# Editing an antibody Fv against a bacterial nucleotidyltransferase domain

The target is a bacterial protein containing a polymerase beta nucleotidyltransferase domain, and the sequence used here may be just one domain of it. The site lies mostly toward its C-terminus, where helices and strands form a partly hydrophobic surface beside a tail rich in glutamate and proline.

Target sequence: MRRFGLEENDIQAICSVFARHPQVDQAILYGSRAKGDYKNGSDIDLTLLGSEDLTLKALYRIMDDIDDLLLPYTFDLSIFQHISDPDVIDHIRRVGVVFYEKGEVVPEPA

Starting Fv: VH: QVQLQESGPELVKPGASVKISCKASGYDDKLAMMSWVKQSNGKSLEWIGIIDPGSGKTNYNQKFKGKATLTVDQASSTAYMQLNSLTSEDSAVYYCVRTNPFRPKDIYWGQGTTLTVSS VL: DIVLTQSPSSIYASLGERVTLTCKASQDLNGQLNWFQQKPGKSPKTLIYRASRLKDGVPSRFSGGGSGQDYSLTISSLEFEDIGIYYCLQLGVDFLTFGGGTRLEIK

Predicted complex (target, then binder):
Amino acid sequence: MRRFGLEENDIQAICSVFARHPQVDQAILYGSRAKGDYKNGSDIDLTLLGSEDLTLKALYRIMDDIDDLLLPYTFDLSIFQHISDPDVIDHIRRVGVVFYEKGEVVPEPA
Amino acid sequence: QVQLQESGPELVKPGASVKISCKASGYDDKLAMMSWVKQSNGKSLEWIGIIDPGSGKTNYNQKFKGKATLTVDQASSTAYMQLNSLTSEDSAVYYCVRTNPFRPKDIYWGQGTTLTVSS
Amino acid sequence: DIVLTQSPSSIYASLGERVTLTCKASQDLNGQLNWFQQKPGKSPKTLIYRASRLKDGVPSRFSGGGSGQDYSLTISSLEFEDIGIYYCLQLGVDFLTFGGGTRLEIK
């Protein structure tokens, strides 16, 4: 079964990485995979929301843990709090889907 | 954590304008937006419009276009709603409401501002 | 445009009674529906989010259910403090939609 063009096991593996990093409260998927118009080579665009401990250093450790999964995808990860462009924020708001939420079961996109 | 403080009750004459304020404290969520809601007869709720406090971008209920104008002052963390050409039908309680569709459990309401339009 | 239709508009019930309110949406909400309560003289407060999830601090006698277009709120055993108005709410990206409300009174 696939969501966002990803195998369910791959989704669970990615979410398990986020769960090992308690400073991450949410990961929001955006871009083509959130809209449903992705191709096989499309990036997985994720922006992370969380506490003040969610720093660039923490992001690089999360990226290393994702790289260790050896998945055949290209990830584009960011810290949402570092985004200042209102048009980018509005784009994420319009197309974004909750991919991971700490302590919650995330429903499928509407 | 987030608290919304609205301006106090208003008594105004027909034809006037009023500007209601909503000051936010504890705000740290860039995805959250501020809505304004009219409560009539102690029950009926109508969404007036919504504003992104970061960009000032707005969306209005068609019914309230031309009646309501939403603005923000980022420096003071204060949202405003101006109501124009007041009539007795504008007498209601007005709430500011802070929402984030990605966090539906985190909805914050102001205490309400009572507006009375009377000759 | 999304329309939320609540029923009934009023309930008169006895203490300890089981009370059920409904909210019908004009389109599939995929479980993205909230319930909130307004007690007399107070600001509204969230009871249920995402159709069935109880907000922290809300008594366990409250429960939510449903999917698609049809949602319900149940109070398993009515208490005096439950007097007020109950609304369903749908959060859009840049809009809000409210039900018409259900006024709950104790007879």
């Amino acid at each position: 079964m696939r969501r966002f063009g990803l195998e369910e096991n791959d989704i669970q593996a990615i979410c398990s990485v986020f769960a090992r990093h308690p400073q991450v409260d949410q990961a929001i998927l955006y871009g083509s995979r959130a809209k449903g118009d992705y191709k096989n080579g499309s990036d997985i665009d994720l922006t992370l929301l969380g506490s003040e401990d969610l720093t660039l250093k923490a992001l690089y450790r999360i990226m290393d843990d994702i790289d260790d999964l050896l998945l055949p995808y290209t990830f584009d990860l960011s810290i949402f709090q570092h985004i200042s462009d209102p048009d980018v924020i509005d784009h994420i708001r319009r197309v974004g889907v909750v991919f991971y939420e700490k302590g919650e079961v995330v429903p499928e996109p509407a | 954590q987030v608290q919304l403080q609205e301006s106090g009750p208003e008594l105004v004459k027909p034809g006037a304008s009023v500007k209601i304020s909503c000051k936010a404290s504890g705000y740290d969520d860039k995805l959250a937006m501020m809505s304004w809601v009219k409560q009539s007869n102690g029950k009926s709720l109508e969404w007036i419009g919504i504003i992104d406090p970061g960009s000032g971008k707005t969306n209005y209920n068609q019914k309230f276009k031309g009646k309501a104008t939403l603005t923000v002052d980022q420096a003071s963390s204060t949202a405003y709603m101006q109501l124009n050409s007041l009539t007795s039908e504008d007498s209601a309680v007005y709430y500011c409401v802070r929402t984030n569709p990605f966090r539906p459990k985190d909805i914050y309401w102001g205490q309400g501002t009572t507006l009375t339009v009377s000759s | 445009d999304i329309v939320l239709t609540q029923s009934p508009s009023s309930i008169y019930a006895s203490l300890g009674e089981r009370v059920t309110l409904t909210c019908k949406a004009s389109q599939d909400l995929n479980g993205q529906l909230n319930w909130f309560q307004q007690k007399p003289g107070k600001s509204p407060k969230t009871l249920i989010y995402r159709a069935s999830r109880l907000k922290d601090g809300v008594p366990s006698r409250f429960s939510g259910g449903g999917s698609g277009q049809d949602y319900s709120l149940t109070i398993s055993s009515l208490e005096f403090e439950d007097i007020g108005i109950y609304y369903c709410l749908q959060l859009g990206v840049d809009f809000l939609t409210f039900g018409g409300g259900t006024r709950l009174e104790i007879k």

Nothing here has been made or assayed, so all structures and binding effects are computed predictions. Binder residues carry H: for the heavy chain or L: for the light chain, and target residues have no prefix. Numbering runs sequentially along each chain, without an antibody scheme. Each variant is built on and compared with the reference, the best design up to that point.

In the starting model, H:Lys30 and H:Leu31 rest against Phe80, while H:Phe102 lies among Ile28, Arg93, Gly96 and Val98. H:Asp52 forms a salt bridge with Arg93, and the light chain mainly faces Glu101 and the tail.

## L:p.Asn30Lys + L:p.Arg50Trp + L:p.Arg53His + L:p.Val93Pro

This variant is a better predicted binder than the starting design. In CDR-L2, L:Arg50 bridged to Glu101 and touched Pro107; the tryptophan gives up the bridge but lies against Val98, Glu101 and Pro107. L:His53 likewise trades a salt bridge for simple contact with Glu104, keeping the hydrogen bond to the Val105 backbone.

Elsewhere contact thins. L:Lys30 loses the asparagine's hydrogen bonds to the backbone of Glu108 and Pro109, L:Pro93 only grazes Arg93 and Arg94, and H:Arg103 leaves Gln26. A broad indole covering valine and proline is a plausible source of the gain, but no edit is tested alone. All four carry forward.

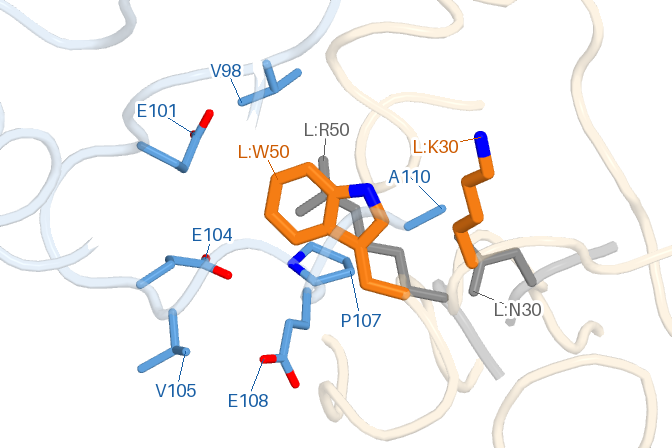
L:p.Arg50Trp and L:p.Asn30Lys near Val98, Glu101, Pro107 and Ala110, with old side chains in gray, new ones in orange and target residues in blue. Each close-up shows one of several predicted models, with close polar atoms joined by dashes; the text goes by what most predictions agree on, which may be fewer bonds.

## H:p.Asp52Asn

Predicted binding is about level with the reference. The CDR-H2 aspartate paired with Arg93, which the neutral amide hardly reaches. The salt bridge from H:Lys57 to Asp90 and the backbone hydrogen bond from H:Leu31 to Arg93 also disappear. These losses cost surprisingly little, perhaps because such charge pairs barely repay the water they displace. The reference stays.

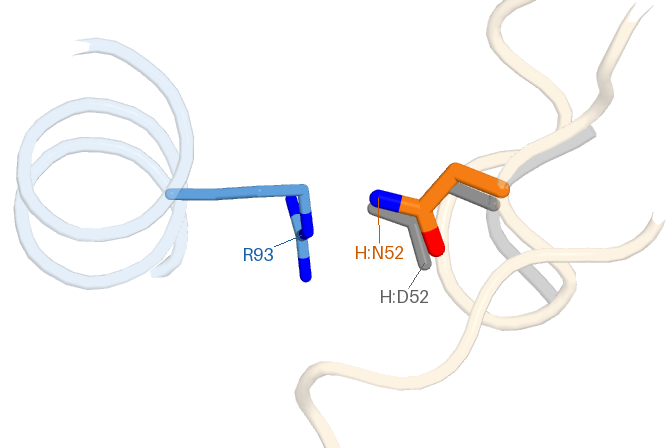
H:p.Asp52Asn beside Arg93.

## H:p.Asp52Ile + L:p.Gly31Lys + L:p.Tyr49Arg

This combination scores far below the reference in predicted binding and is dropped. The model cannot place it reliably, so only the old contacts can be read. H:Asp52 bridged to Arg93, L:Gly31 sat lightly against Pro107, and the framework residue L:Tyr49 lay against Glu104 and hydrogen-bonded to it. Since losing the aspartate's charge was just tolerated, likelier causes are the branched isoleucine, crowding at the former glycine or loss of the tyrosine.

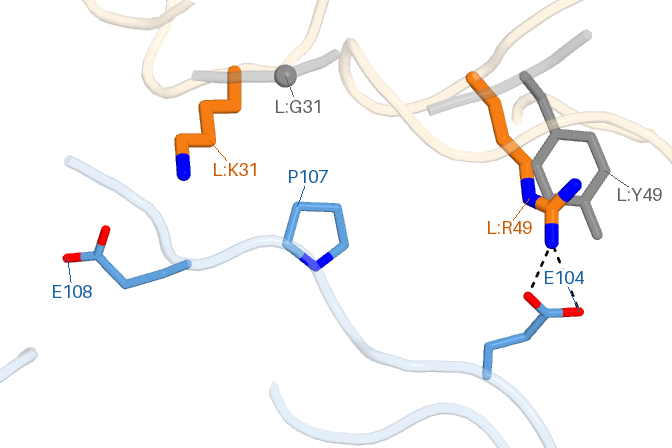
L:p.Tyr49Arg and L:p.Gly31Lys with Glu104, Pro107 and Glu108.

## H:p.Pro101Val

The valine makes a better predicted binder. The CDR-H3 proline had no consistent target contact, and its replacement only brushes Arg93. Next door, however, H:Phe102 now also reaches Ile92. Releasing the proline's backbone constraint may let the phenyl ring settle further into its hydrophobic site. This variant becomes the reference.

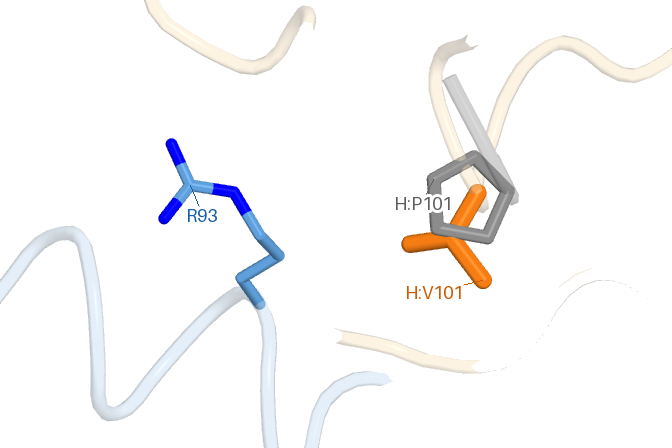
H:p.Pro101Val near Arg93.

## H:p.Lys105Arg

This edit leaves predicted binding essentially unchanged. In the current reference, H:Lys105 of CDR-H3 forms salt bridges with Glu101 and Glu104, and arginine does the same. Either long cation appears to suit this acidic pair, and the lysine stays.

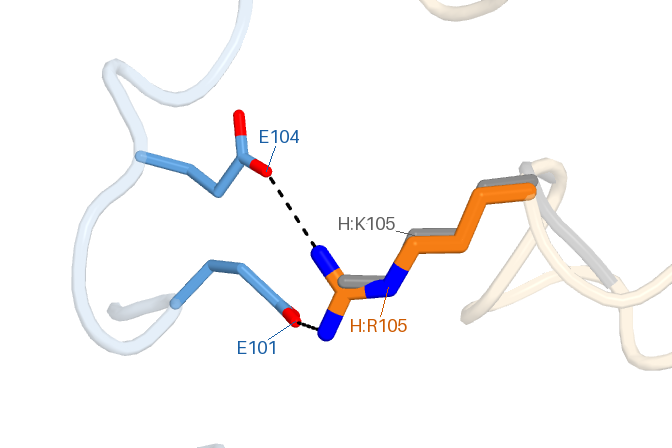
H:p.Lys105Arg with Glu101 and Glu104.

## H:p.Arg103Ile

The result is a poorer predicted binder. H:Arg103, also in CDR-H3, bridges to Glu101 in the reference, whereas isoleucine makes only glancing contact with Gln26. L:His53 loses its contact with Glu104 as well. A short hydrocarbon offers the carboxylate nothing, which probably accounts for the decline. The arginine is retained.

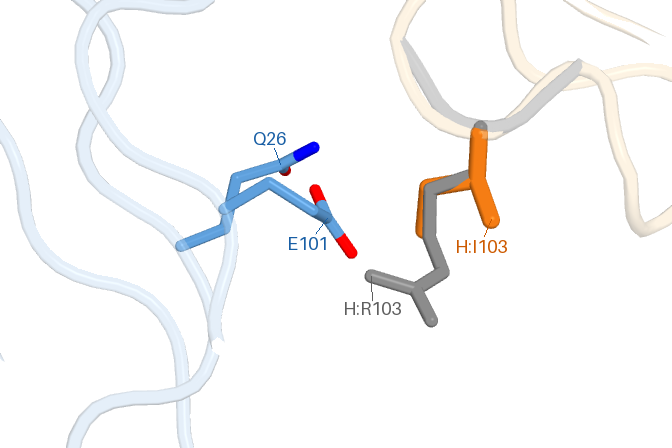
H:p.Arg103Ile near Gln26 and Glu101.

## H:p.Leu31Met

Methionine ties with the reference in predicted binding. Like the leucine, it rests on Phe80 and hydrogen-bonds through its backbone to Arg93, and it adds some packing against that arginine. This CDR-H1 position seems content with either medium-sized hydrophobic side chain, so the leucine remains.

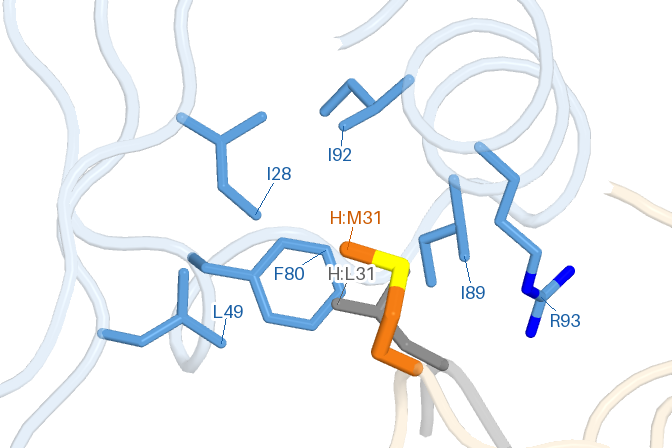
H:p.Leu31Met among Ile28, Phe80, Ile89 and Arg93.

## H:p.Leu31Gly + H:p.Asp52Leu + L:p.Asp28Val + L:p.Pro93Tyr

This variant is a much poorer predicted binder and is set aside. Glycine at H:31 gives up the packing against Phe80 and the backbone bond to Arg93. H:Leu52 only skims Asp90 and Arg93, with no salt bridge, and H:Arg103 loses its bridge to Glu101. L:28 has no lasting contact before or after.

There are gains too: L:Tyr93 lies against Arg93 as well as Arg94, and H:Ser55 hydrogen-bonds to Asp90. They evidently do not compensate. Uncovering Phe80 is a reasonable suspect, though the edits cannot be separated.

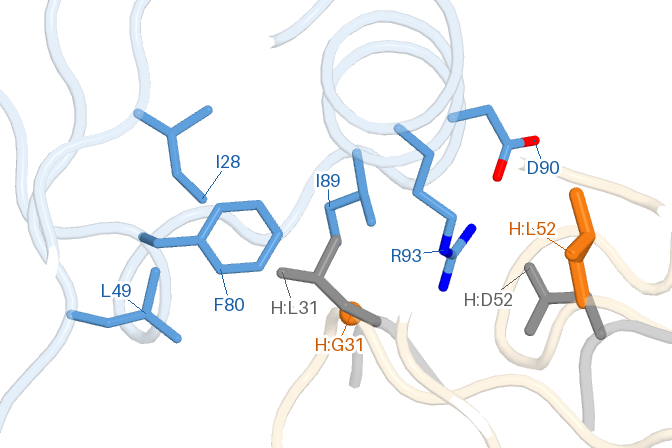
H:p.Leu31Gly and H:p.Asp52Leu with Phe80, Ile89, Asp90 and Arg93.

## H:p.Val101Phe + H:p.Arg103Ser + H:p.Lys105Gly + L:p.Tyr49Leu

Predicted binding falls far below the reference, and no dependable complex emerges. The edits remove the CDR-H3 salt bridges to Glu101 and Glu104, along with the tyrosine's hydrogen bond to Glu104. They also put a bulky ring where valine only brushed Arg93. Depriving the glutamates of these partners could well be the cause, but the ring may contribute. Nothing carries forward.

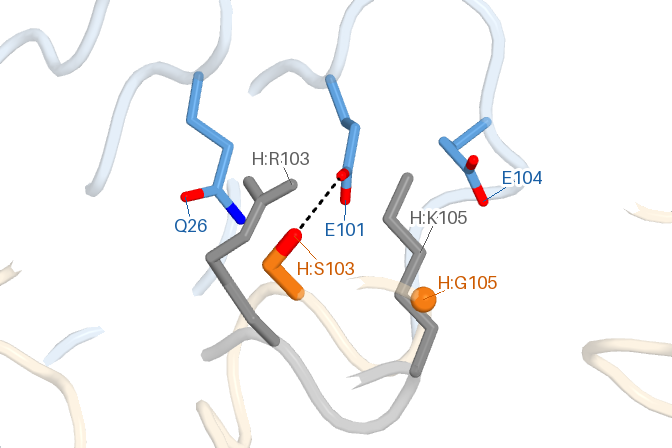
H:p.Arg103Ser and H:p.Lys105Gly with Gln26, Glu101 and Glu104.

## H:p.Arg103His

Histidine scores below the reference in predicted binding. The salt bridge to Glu101 gives way to faint contact with that residue and Gln26. Imidazole is shorter than arginine and mostly uncharged at neutral pH, so together with the isoleucine result, this suggests that polarity alone is not enough. The reference is unchanged.

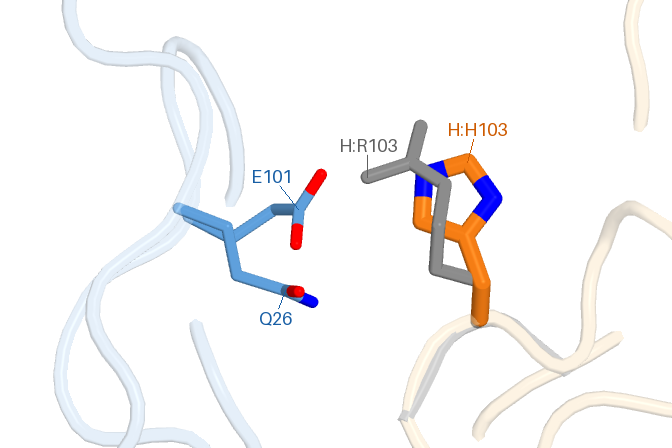
H:p.Arg103His near Gln26 and Glu101.

## H:p.Arg103Lys + L:p.Lys30Leu + L:p.His53Phe

Together these give a much poorer predicted binder. H:Lys103 keeps the positive charge, yet lies against Gln26 and does not bridge to Glu101, hinting that arginine's reach and geometry matter. L:Leu30 keeps the lysine's contact with Ala110 but loses Pro109. L:Phe53, with no ring nitrogen to hydrogen-bond, gives up Glu104 and the Val105 backbone for Pro107. Any of these losses could contribute, and the variant is discarded.

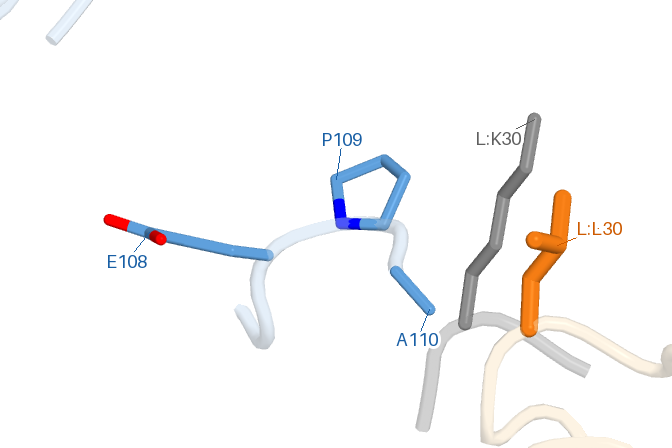
L:p.Lys30Leu beside Glu108, Pro109 and Ala110.

## H:p.Asp52Asn + H:p.Thr58Ala + L:p.Pro93Ala

This variant scores above the reference in predicted binding. In CDR-L3, alanine keeps the proline's contact with Arg94 and adds a backbone hydrogen bond to Arg93, while the neighbouring L:Asp94 gains a salt bridge to Arg93. H:Asn52 again gives up its own bridge. H:Lys30 and H:Leu31 lose their backbone bonds to that arginine, although the leucine now packs against it. H:58 makes no steady contact in either form.

Arg93 thus moves its polar pairing from the heavy chain to the light. The asparagine alone was neutral in an earlier background, so freeing CDR-L3 from proline is an attractive explanation, though it is not isolated. All three edits enter the reference.

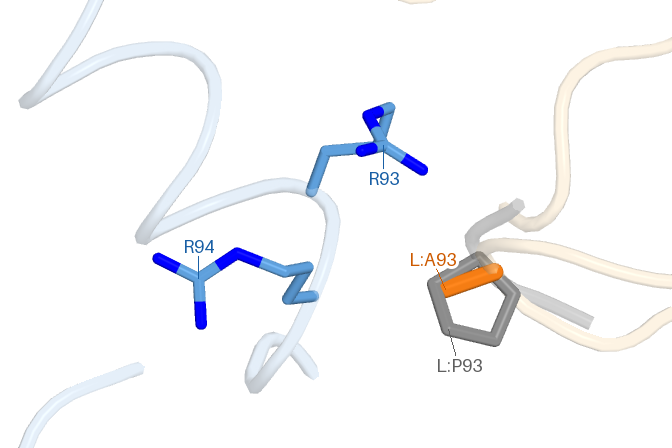
L:p.Pro93Ala with Arg93 and Arg94.

## H:p.Lys30Asn

Asparagine here yields a poorer predicted binder. The CDR-H1 lysine stretches across Phe80 and Ile89 and hydrogen-bonds to the Ile83 backbone; asparagine keeps only Phe80. The contact between L:His53 and Glu104 is also lost. Lysine appears to work through its length, with a hydrocarbon stem for packing and an amine for the backbone, and it stays.

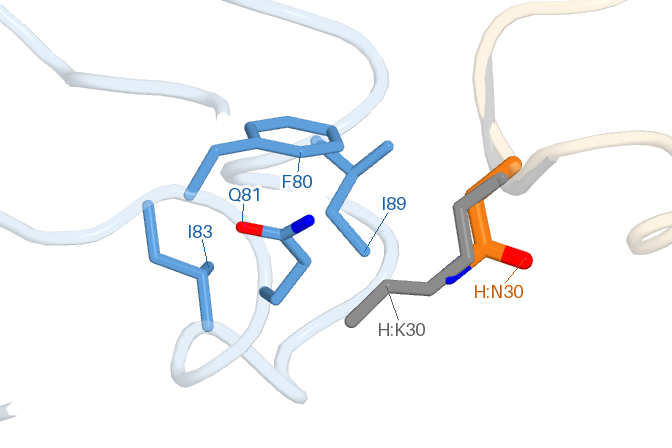
H:p.Lys30Asn with Phe80, Gln81, Ile83 and Ile89.

## L:p.Lys30Asn

Restoring the starting residue in CDR-L1 makes no clear difference to predicted binding. Lysine touches Pro109, while asparagine also contacts Ala110 and hydrogen-bonds to its backbone. The very end of the target may be too mobile for extra contacts to count. The tie also suggests that this lysine contributed little to the first variant's gain, but the reference keeps it.

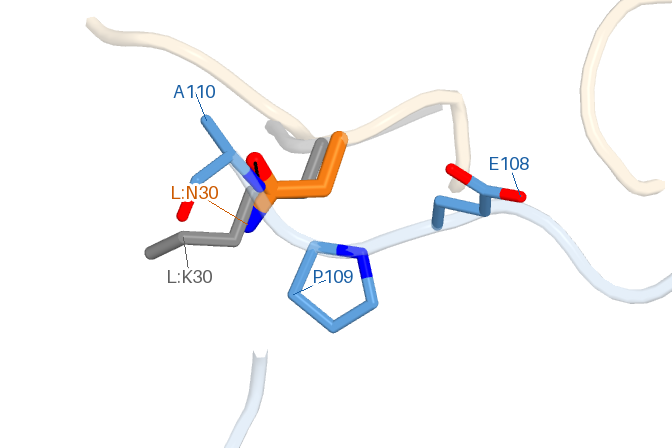
L:p.Lys30Asn beside Glu108, Pro109 and Ala110.

## L:p.Asp94Arg

The charge reversal scores far below the reference in predicted binding. L:Asp94 bridged to Arg93, and an arginine in its place would face a like charge. The Fv adopts a different pose, in which L:Arg94 contacts Asp25 and Gln26, bridges to Glu101 and hydrogen-bonds to the Lys102 backbone. Repulsion probably disfavors the original arrangement, and the new contacts do not make up for it. The aspartate is kept.

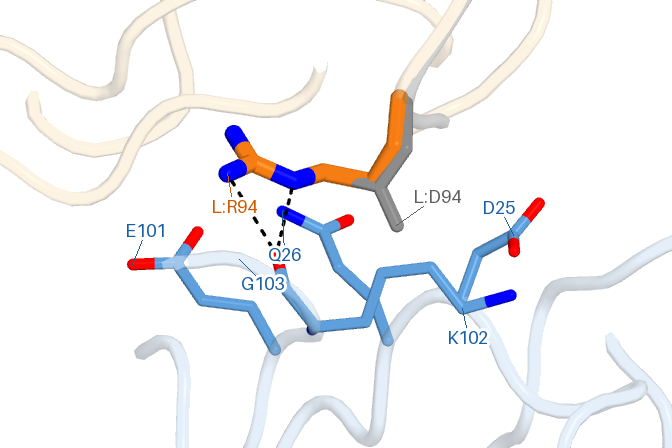
L:p.Asp94Arg with Asp25, Gln26, Glu101 and Lys102, the old binder laid onto the new pose.

## H:p.Leu31Lys + H:p.Asn52Leu + H:p.Lys105Arg + L:p.Tyr49Ala

This is a much poorer predicted binder, with no trustworthy placement on the target. H:Arg105 was tolerated earlier, which points to the other edits. A charge replaces the leucine against Phe80 and Arg93, a leucine replaces the amide near Asp90 and Arg93, and alanine removes the ring and hydroxyl that engaged Glu104. Their shares are unknown, and the reference stands.

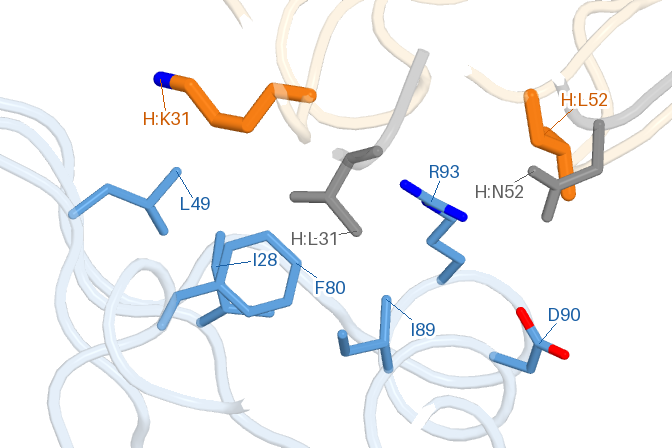
H:p.Leu31Lys and H:p.Asn52Leu with Phe80, Ile89, Asp90 and Arg93.

## The final design

The best design overall comes from H:p.Asp52Asn + H:p.Thr58Ala + L:p.Pro93Ala. Relative to the start, it carries H:p.Asp52Asn + H:p.Thr58Ala + H:p.Pro101Val + L:p.Asn30Lys + L:p.Arg50Trp + L:p.Arg53His + L:p.Val93Ala. It is a far better predicted binder than the starting Fv, and its interface is modelled with confidence.

Final Fv: VH: QVQLQESGPELVKPGASVKISCKASGYDDKLAMMSWVKQSNGKSLEWIGIINPGSGKANYNQKFKGKATLTVDQASSTAYMQLNSLTSEDSAVYYCVRTNVFRPKDIYWGQGTTLTVSS VL: DIVLTQSPSSIYASLGERVTLTCKASQDLKGQLNWFQQKPGKSPKTLIYWASHLKDGVPSRFSGGGSGQDYSLTISSLEFEDIGIYYCLQLGADFLTFGGGTRLEIK

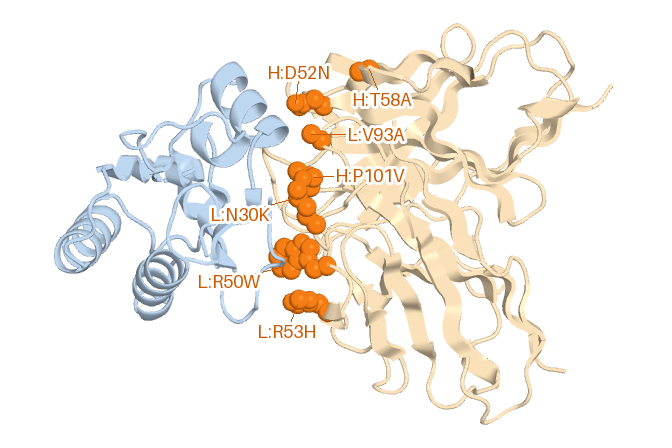
The final complex, with the target in pale blue, the binder in pale orange and side chains that differ from the start as orange spheres.

## What this target wants

The predictions favor covering the hydrophobic surface. H:Phe102, never itself edited, sits among Ile28, Ile92, Arg93, Gly96 and Val98 and bonds through its backbone to Gln26, and it seems better served by valine than proline at H:101. Phe80 is suited by leucine or methionine at H:31 and a long lysine at H:30. L:Trp50 covers Val98 and Pro107.

Around Arg93, they favor packing from H:Leu31 and H:Met33, a backbone bond from L:Ala93 and an acid at L:94, while H:52 can be aspartate or asparagine. On the acidic side, they favor lysine or arginine at H:105, with L:Tyr49 and L:His53 hydrogen-bonding to Glu104 and the Val105 backbone. Arginine outperforms its tested replacements at H:103, although its bridge to Glu101 is not evident in the final model. At L:30, lysine and asparagine serve about equally.

The clearest things to avoid are a positive charge at L:94, a short side chain at H:30 and isoleucine or histidine at H:103. Aliphatic residues at H:52, glycine or lysine at H:31 and replacements of L:Tyr49 also deserve caution, though they appear only within combinations of much poorer predicted binding.